Substitutions in a minibinder against a putative DNA-binding protein from Euzebya

The target is a putative DNA-binding protein from Euzebya, or possibly one domain of it.

Target sequence: MFTADRTRVLSMDECVRLLREHQHGVGRVAFDDGLPVIFPVNYVLDAGRIVFRSAGGSKIDAAADGRMMAFEIDSVVVADGHVAHAWSVLVRGRSSVVTDDDEATFLRLSRLEPSAGGLKPTYVTIDVDQVTGRRF

Starting binder sequence: SNLNNIMPKEFRLMLEFASIQTVLSQLRMMLNGPISKSELDIVRRQLAYIKRQLDDIEAEMGDNKKLKKILKEVRKEYKEVRAAYKEKAAQ

In silico complex, binder last:
Amino acid sequence: MFTADRTRVLSMDECVRLLREHQHGVGRVAFDDGLPVIFPVNYVLDAGRIVFRSAGGSKIDAAADGRMMAFEIDSVVVADGHVAHAWSVLVRGRSSVVTDDDEATFLRLSRLEPSAGGLKPTYVTIDVDQVTGRRF
Amino acid sequence: SNLNNIMPKEFRLMLEFASIQTVLSQLRMMLNGPISKSELDIVRRQLAYIKRQLDDIEAEMGDNKKLKKILKEVRKEYKEVRAAYKEKAAQ
């Protein structure tokens, strides 16, 4: 049960702190693919950018075109039937496909698992151009 | 659109430093335990990449005193991990 209408806009400092504290995990990526689309991704923060692996499809096409993407992470903690802590951070930025073999090797060996089954993984980055956040 | 949403350069570089420090911490943990030759090569390549990142940040950050202090701290961390790598690799 939420306390109604008690959201607060996070400052830039607070958003940056949350990104620094949550440098990997599951997030959501959204972009315009003729219609709005959204996908869950396993991400890391690398070189100050959001990075995730994709096996193919529209995420790679959008990134190859340099399309803007939104990236979102959040946390909700419930205690005693009430939300004890809740926040969200939304990143908007230009996307790209990682083409540097050394950078791709670093990411593959660092925190993102290689693709099983022999497919070459493609890494997509989202620049942290704009950030907003809320706390509930 | 909201102009207050734009990530200032100082904060972007602070995120880059945070990413580097997380990787350095992970490399130190790898070096503190049993480590294979292939894992040592991973550490070597990551240290080389981190050095390039720090050089690029230094070139971009200008005269910002806060960022210079953070850079000094992160370069010290880098040197400590590099020294640990060299010691392990010599065994």

All structures and changes in binding described here are computational predictions, not experimental observations.

In the starting binder, N4->L + Q46->W is predicted to reduce binding. L4, like the asparagine it replaces, only grazes target M12. On the second helix, Q46 has no stable partner, whereas W46 lies against target F106, L109 and S110. These added contacts do not explain the decline, and the starting binder remains the parent sequence, against which the next mutant is compared.

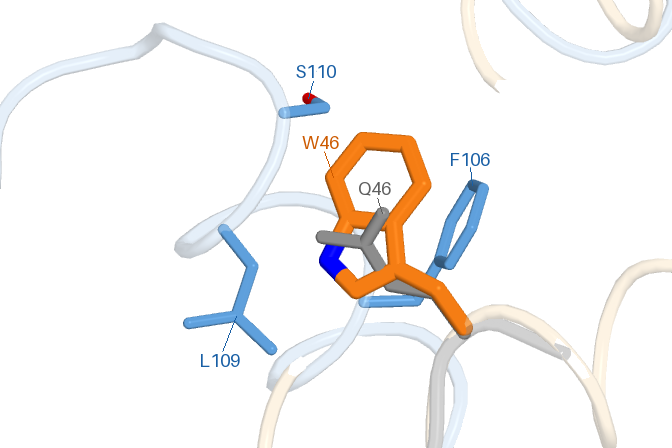
Q46->W beside target F106, L109 and S110, with the old side chain in gray, the new one in orange and target residues in blue. Each close-up shows one of several predicted models, with close polar atoms joined by dashes; the text follows the consensus of the predictions, so the two can differ.

The I42->W mutant is expected to bind about as well as the parent sequence. On the second helix, I42 makes no lasting contact, while the larger tryptophan reaches target R108 and R111. The extra reach brings no evident benefit and is not kept.

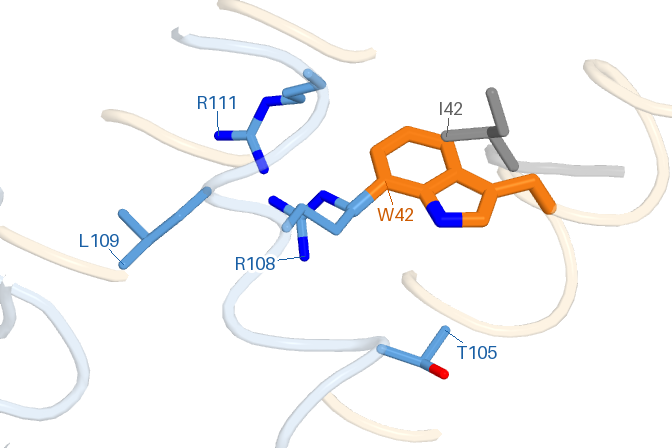
I42->W with target T105, R108, L109 and R111.

When I20->A + R45->K is made, predicted binding goes up. One substitution shortens a hydrophobic side chain on the first helix, and the other preserves a positive charge on the second. Neither position engages the target consistently before or after, so the contacts leave the gain unexplained. Both substitutions enter the parent sequence.

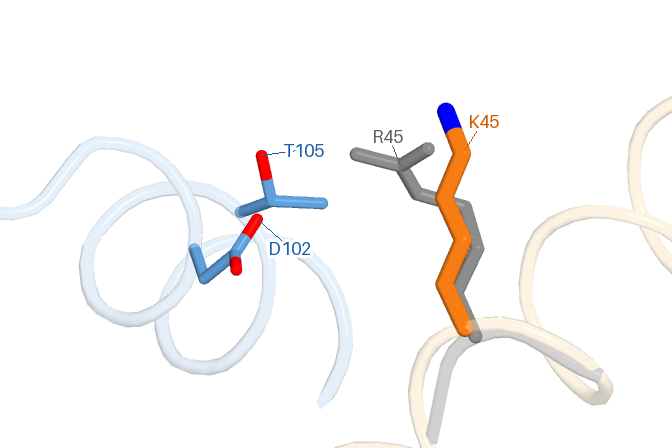
R45->K with target D102 and T105.

In the model, E16->D + Q26->D appears to leave the binder far worse at binding the target. On the first helix, D16 keeps the glutamate's contact with target A47 and adds a hydrogen bond to the G48 backbone, but D26 loses the glutamine's contact with target R111. Binder S19 also trades target L45, D46 and A47 for a hydrogen bond to Q23. This disturbance may contribute to the loss, and the pair is discarded.

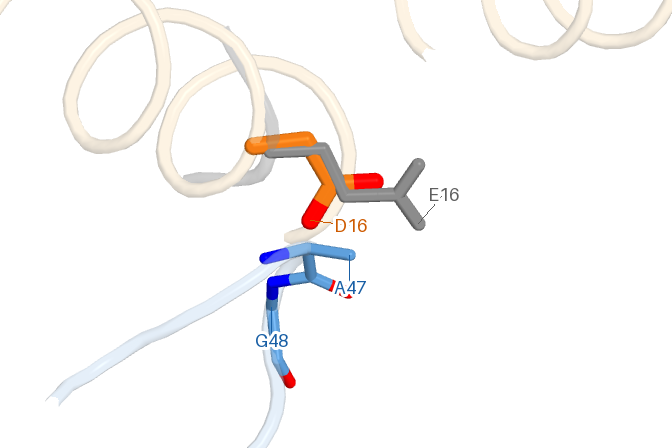
E16->D with target A47 and G48.

For the F11->Y + Y49->S mutant, the prediction is better binding. On the first helix, Y11 preserves the ring's contacts with target M12, D13 and V16 and adds a hydrogen bond to D13. On the second, the small S49 gives up the tyrosine's contacts with target D46 and F106, while binder K45 gains a salt bridge to target E103. Either substitution could be responsible, and both are carried forward.

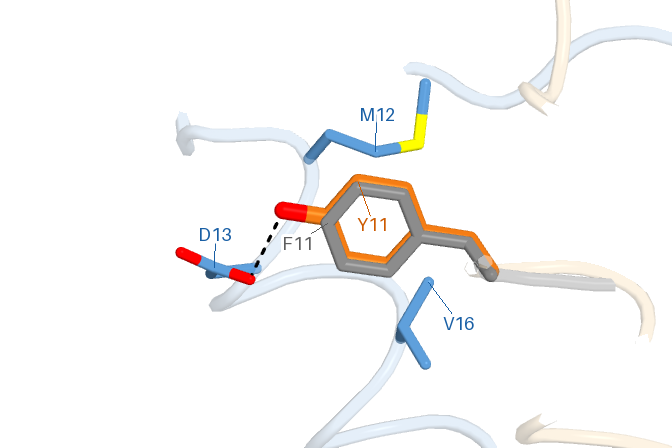
F11->Y with target M12, D13 and V16.

In this new parent sequence, T22->I + Q46->R reduces predicted binding. I22 still touches target Q23 but lacks the hydroxyl that hydrogen-bonds to it. R46 exchanges the glutamine's hydrogen bonds to target A104 and R108 for a salt bridge with target D46 and contact with F106, and binder K45 loses its bridge. The lost polar interactions may outweigh the new ones, and neither substitution is kept.

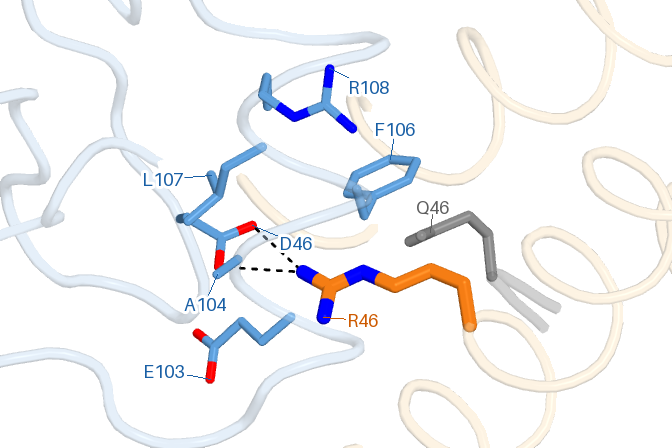
Q46->R with target D46, A104, F106 and R108.

The M7->F + S19->A mutant is predicted to bind far worse and is set aside. In the loop before the first helix, F7 meets the same hydrophobic target residues as methionine: M12, V16, V128 and V131. A19 stays against target L45 and D46 but cannot form the serine's hydrogen bonds to the backbone of A47 and G48, and binder L15 parts from target V16 and V128. The missing hydroxyl and the bulkier ring are both plausible causes.

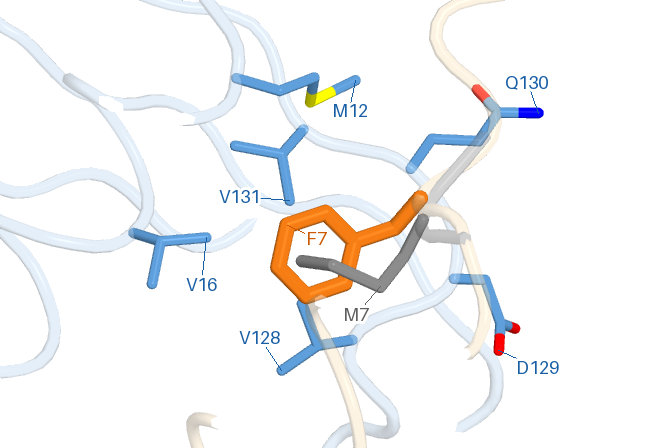
M7->F with target M12, V16, V128 and V131.

With Q53->F alone, computed binding goes down. On the second helix, the glutamine only brushes target A47 and R108, whereas the ring settles against A47. Binder E16 loses its own contact with that alanine, and binder S19 and K45 lose packing against target L45 and E103, respectively. The ring may therefore displace its neighbors, and Q53 is retained.

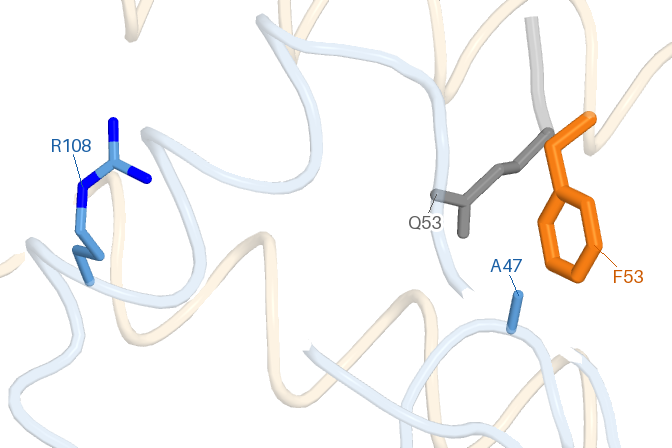
Q53->F with target A47 and R108.

In the model, N5->E + S49->K appears to leave binding no better or worse. E5 keeps the loop's backbone hydrogen bond to target V131 and adds a salt bridge to R92. Unlike the largely unengaged serine, K49 pairs with target D46 and E103, but binder K45 loses its bridge to E103. This exchange, and the cost of removing water from charged groups, may offset the gains. The parent sequence stands.

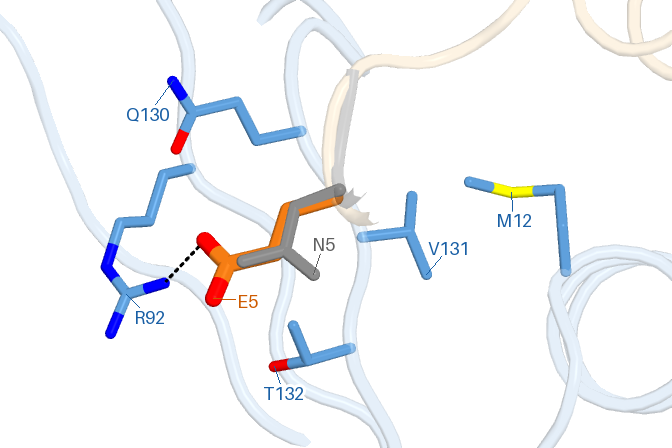
N5->E with target R92, V131 and T132.

For N5->W + E16->D, the prediction is much weaker binding. W5 keeps the asparagine's contacts with target V131 and T132 and adds none. The shorter D16 hydrogen-bonds to the backbone of target G48 instead of resting on A47, and binder S19 loses target L45. E16->D has now accompanied two large losses, which makes it suspect without isolating it. The mutant is dropped.

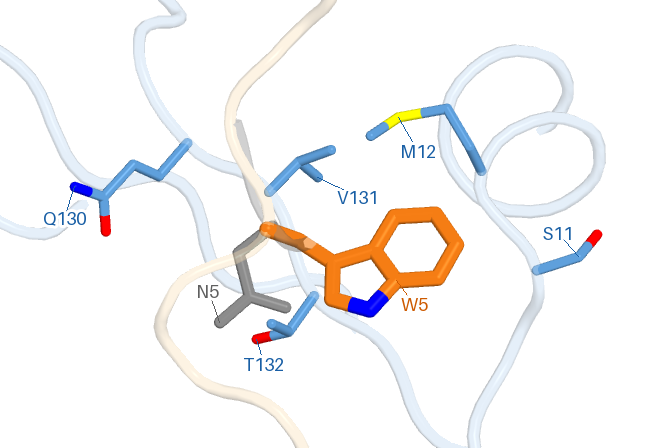
N5->W with target Q130, V131 and T132.

In this binder, L15->A + I42->M sharply reduces predicted binding. L15, on the first helix, sits against the hydrophobic target residues V16, L19 and V128, while I42 only skims target R111. The mutant cannot be placed reliably on the target, so its contacts are unknown. Loss of the leucine's nonpolar bulk is the likelier cause, and neither substitution is adopted.

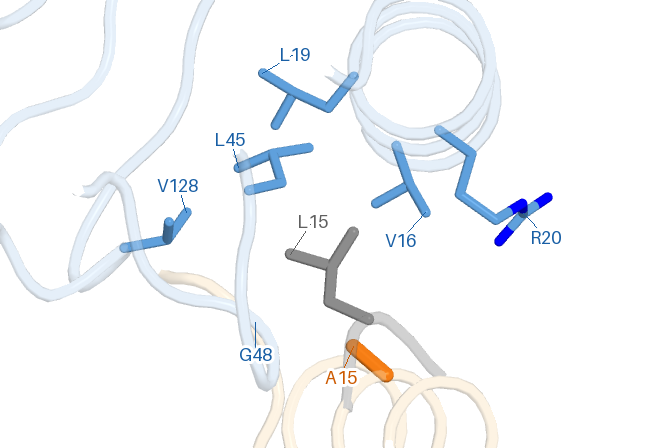
L15->A with target V16, L19 and V128.

The A18->Q + K45->Y mutant is expected to bind far worse. A18 fits against target R20 and hydrogen-bonds through its backbone to Q23, whereas the longer glutamine hardly engages either. Y45 replaces the salt bridge to target E103 with a hydrogen bond to D100 and contact with D102. Crowding at position 18 and the lost charge at 45 may both matter, and the parent sequence is unchanged.

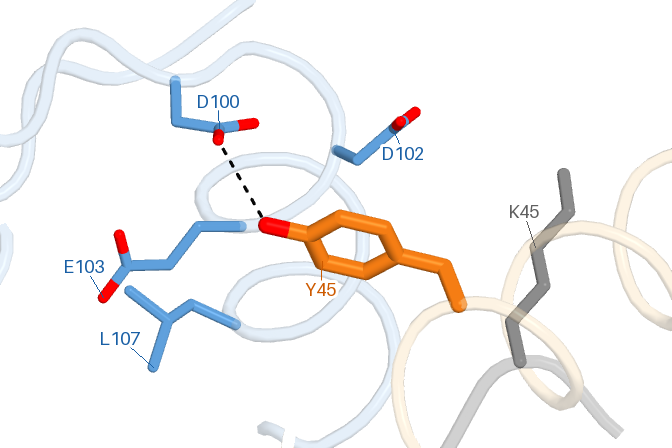
K45->Y with target D100, D102 and E103.

When Y11->D + E16->D is made, modelled binding falls steeply. D11 still touches target M12 and V16, but puts a negative charge beside target D13, where tyrosine offers a hydrogen bond. D16 keeps little of the glutamate's contact with target A47. Repulsion is a reasonable explanation, although the recurring E16->D could also account for the loss. Both are rejected.

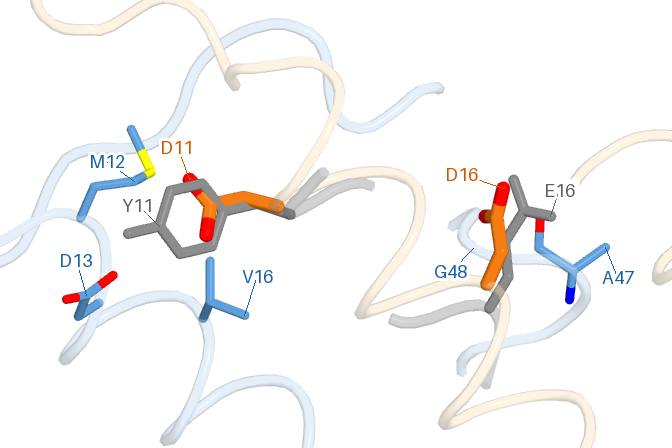
Y11->D + E16->D with target M12, D13, V16, A47 and G48.

In the model, Q46->K appears to leave the binder better at binding the target. The lysine gives up hydrogen bonds to target A104 and R108, forms salt bridges with both target D46 and E103, and lies against F106, which binder V23 and L27 now also reach. The earlier tryptophan bridges neither acid and the arginine only target D46, so pairing with both may be the advantage, though those mutants each carry a second substitution. K46 joins the parent sequence.

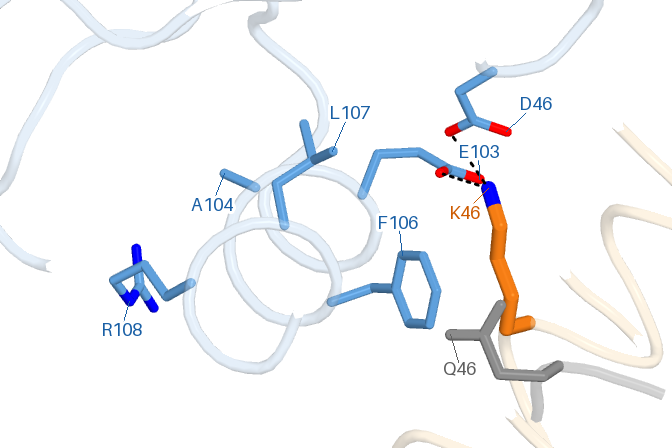
Q46->K with target D46, E103, F106 and R108.

For the Y11->N mutant, the prediction is essentially unchanged binding. In the current parent sequence, Y11 rests on target M12, D13 and V16 without its earlier hydrogen bond. N11 keeps the contacts with M12 and V16 and hydrogen-bonds to D13, suggesting that an aromatic ring is not essential here. Y11 stays.

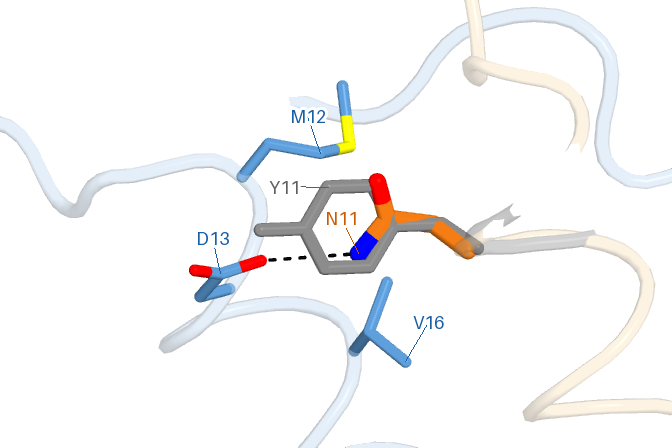
Y11->N with target M12, D13 and V16.

In this binder, D41->R + I42->V does not appreciably alter predicted binding. Position 41 has no regular partner with either charge. I42 now lies against target T105, F106 and L109, and the smaller valine keeps the two hydrophobic partners, which appears sufficient. The pair is not carried forward.

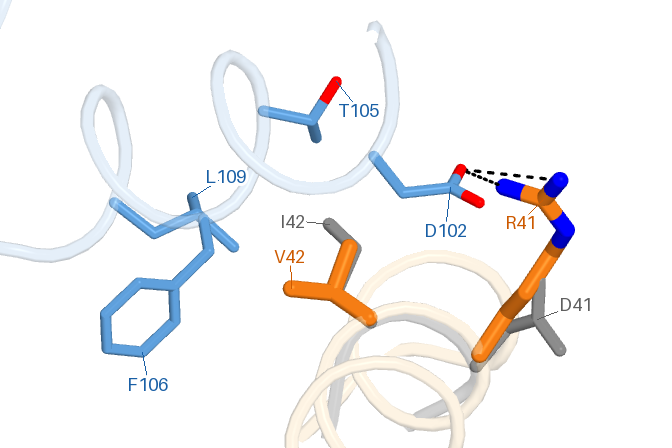
D41->R + I42->V with target D102, T105, F106 and L109.

The I6->T mutant is computed to bind about equally well. Either side chain at this loop position makes only glancing contact with target M12, D129 and Q130, which probably explains why the added polarity matters little. I6 is retained.

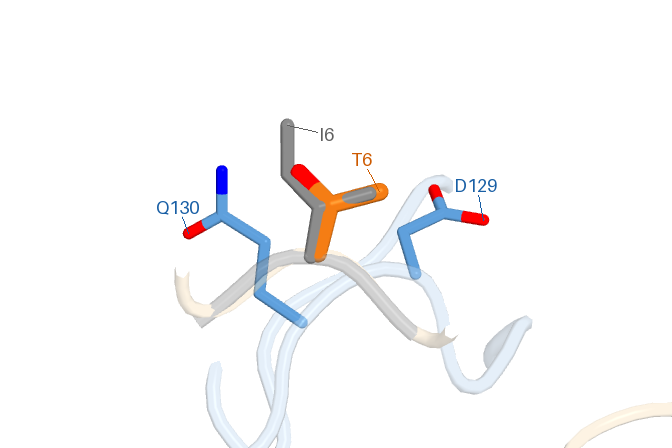
I6->T with target D129 and Q130.

When Q26->A + M29->K is made on the first helix, predicted binding holds steady. Alanine removes only marginal contacts with target F106 and R111, and neither residue at position 29 has a persistent partner. Both sites seem peripheral, and the parent sequence is kept.

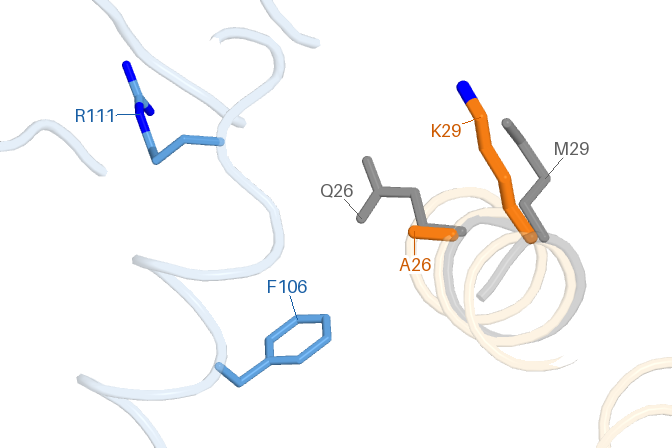
Q26->A + M29->K with target F106 and R111.

In the model, I42->T appears to leave the binder worse at binding the target. Threonine keeps target L109 but loses T105 and F106. Binder L27 also leaves F106, and binder K45 loses its current salt bridge to target D102. Because the similarly sized valine is tolerated, polarity is a likelier cause than size, and I42 stays.

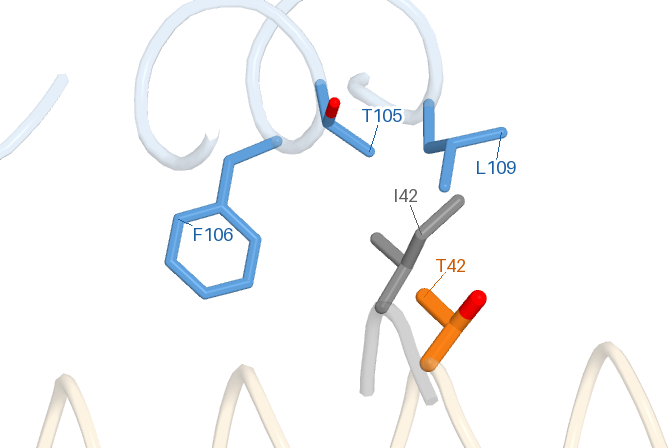
I42->T with target T105, F106 and L109.

The best design overall carries F11->Y + I20->A + R45->K + Q46->K + Y49->S. It is predicted to bind far better than the starting binder, and its interface is modelled with confidence.

Final binder sequence: SNLNNIMPKEYRLMLEFASAQTVLSQLRMMLNGPISKSELDIVRKKLASIKRQLDDIEAEMGDNKKLKKILKEVRKEYKEVRAAYKEKAAQ

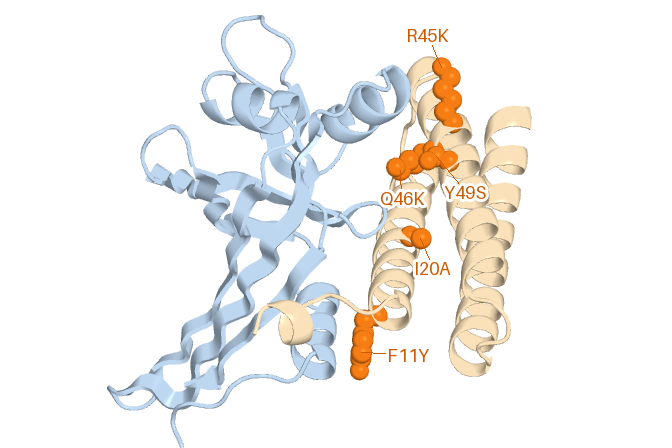
The final complex, with the target in pale blue, the binder in pale orange and the side chains that differ from the start as orange spheres.

The predictions favor a binder whose loop pairs its backbone, at positions 5 and 7, with target V131 and D129, and whose hydrophobic M7 and L15 cover the target patch of M12, V16, L19 and V128. Along the first helix, they favor an uncharged residue at 11, a small one at 18, glutamate over aspartate at 16, and hydroxyls at 19 and 22 for the target's A47 and G48 backbone and Q23, respectively. Most of these preferences are inferred from paired substitutions.

On the second helix, single substitutions support a nonpolar residue at 42, which joins binder V23 and L27 around target F106, and a lysine at 46 between target D46 and E103. Binder K45 adds a positive charge beside target D102. The predictions argue against an acid near target D13, a shortened side chain at 15, threonine at 42 and phenylalanine at 53, and they show little reward for new contacts gained at the expense of existing ones.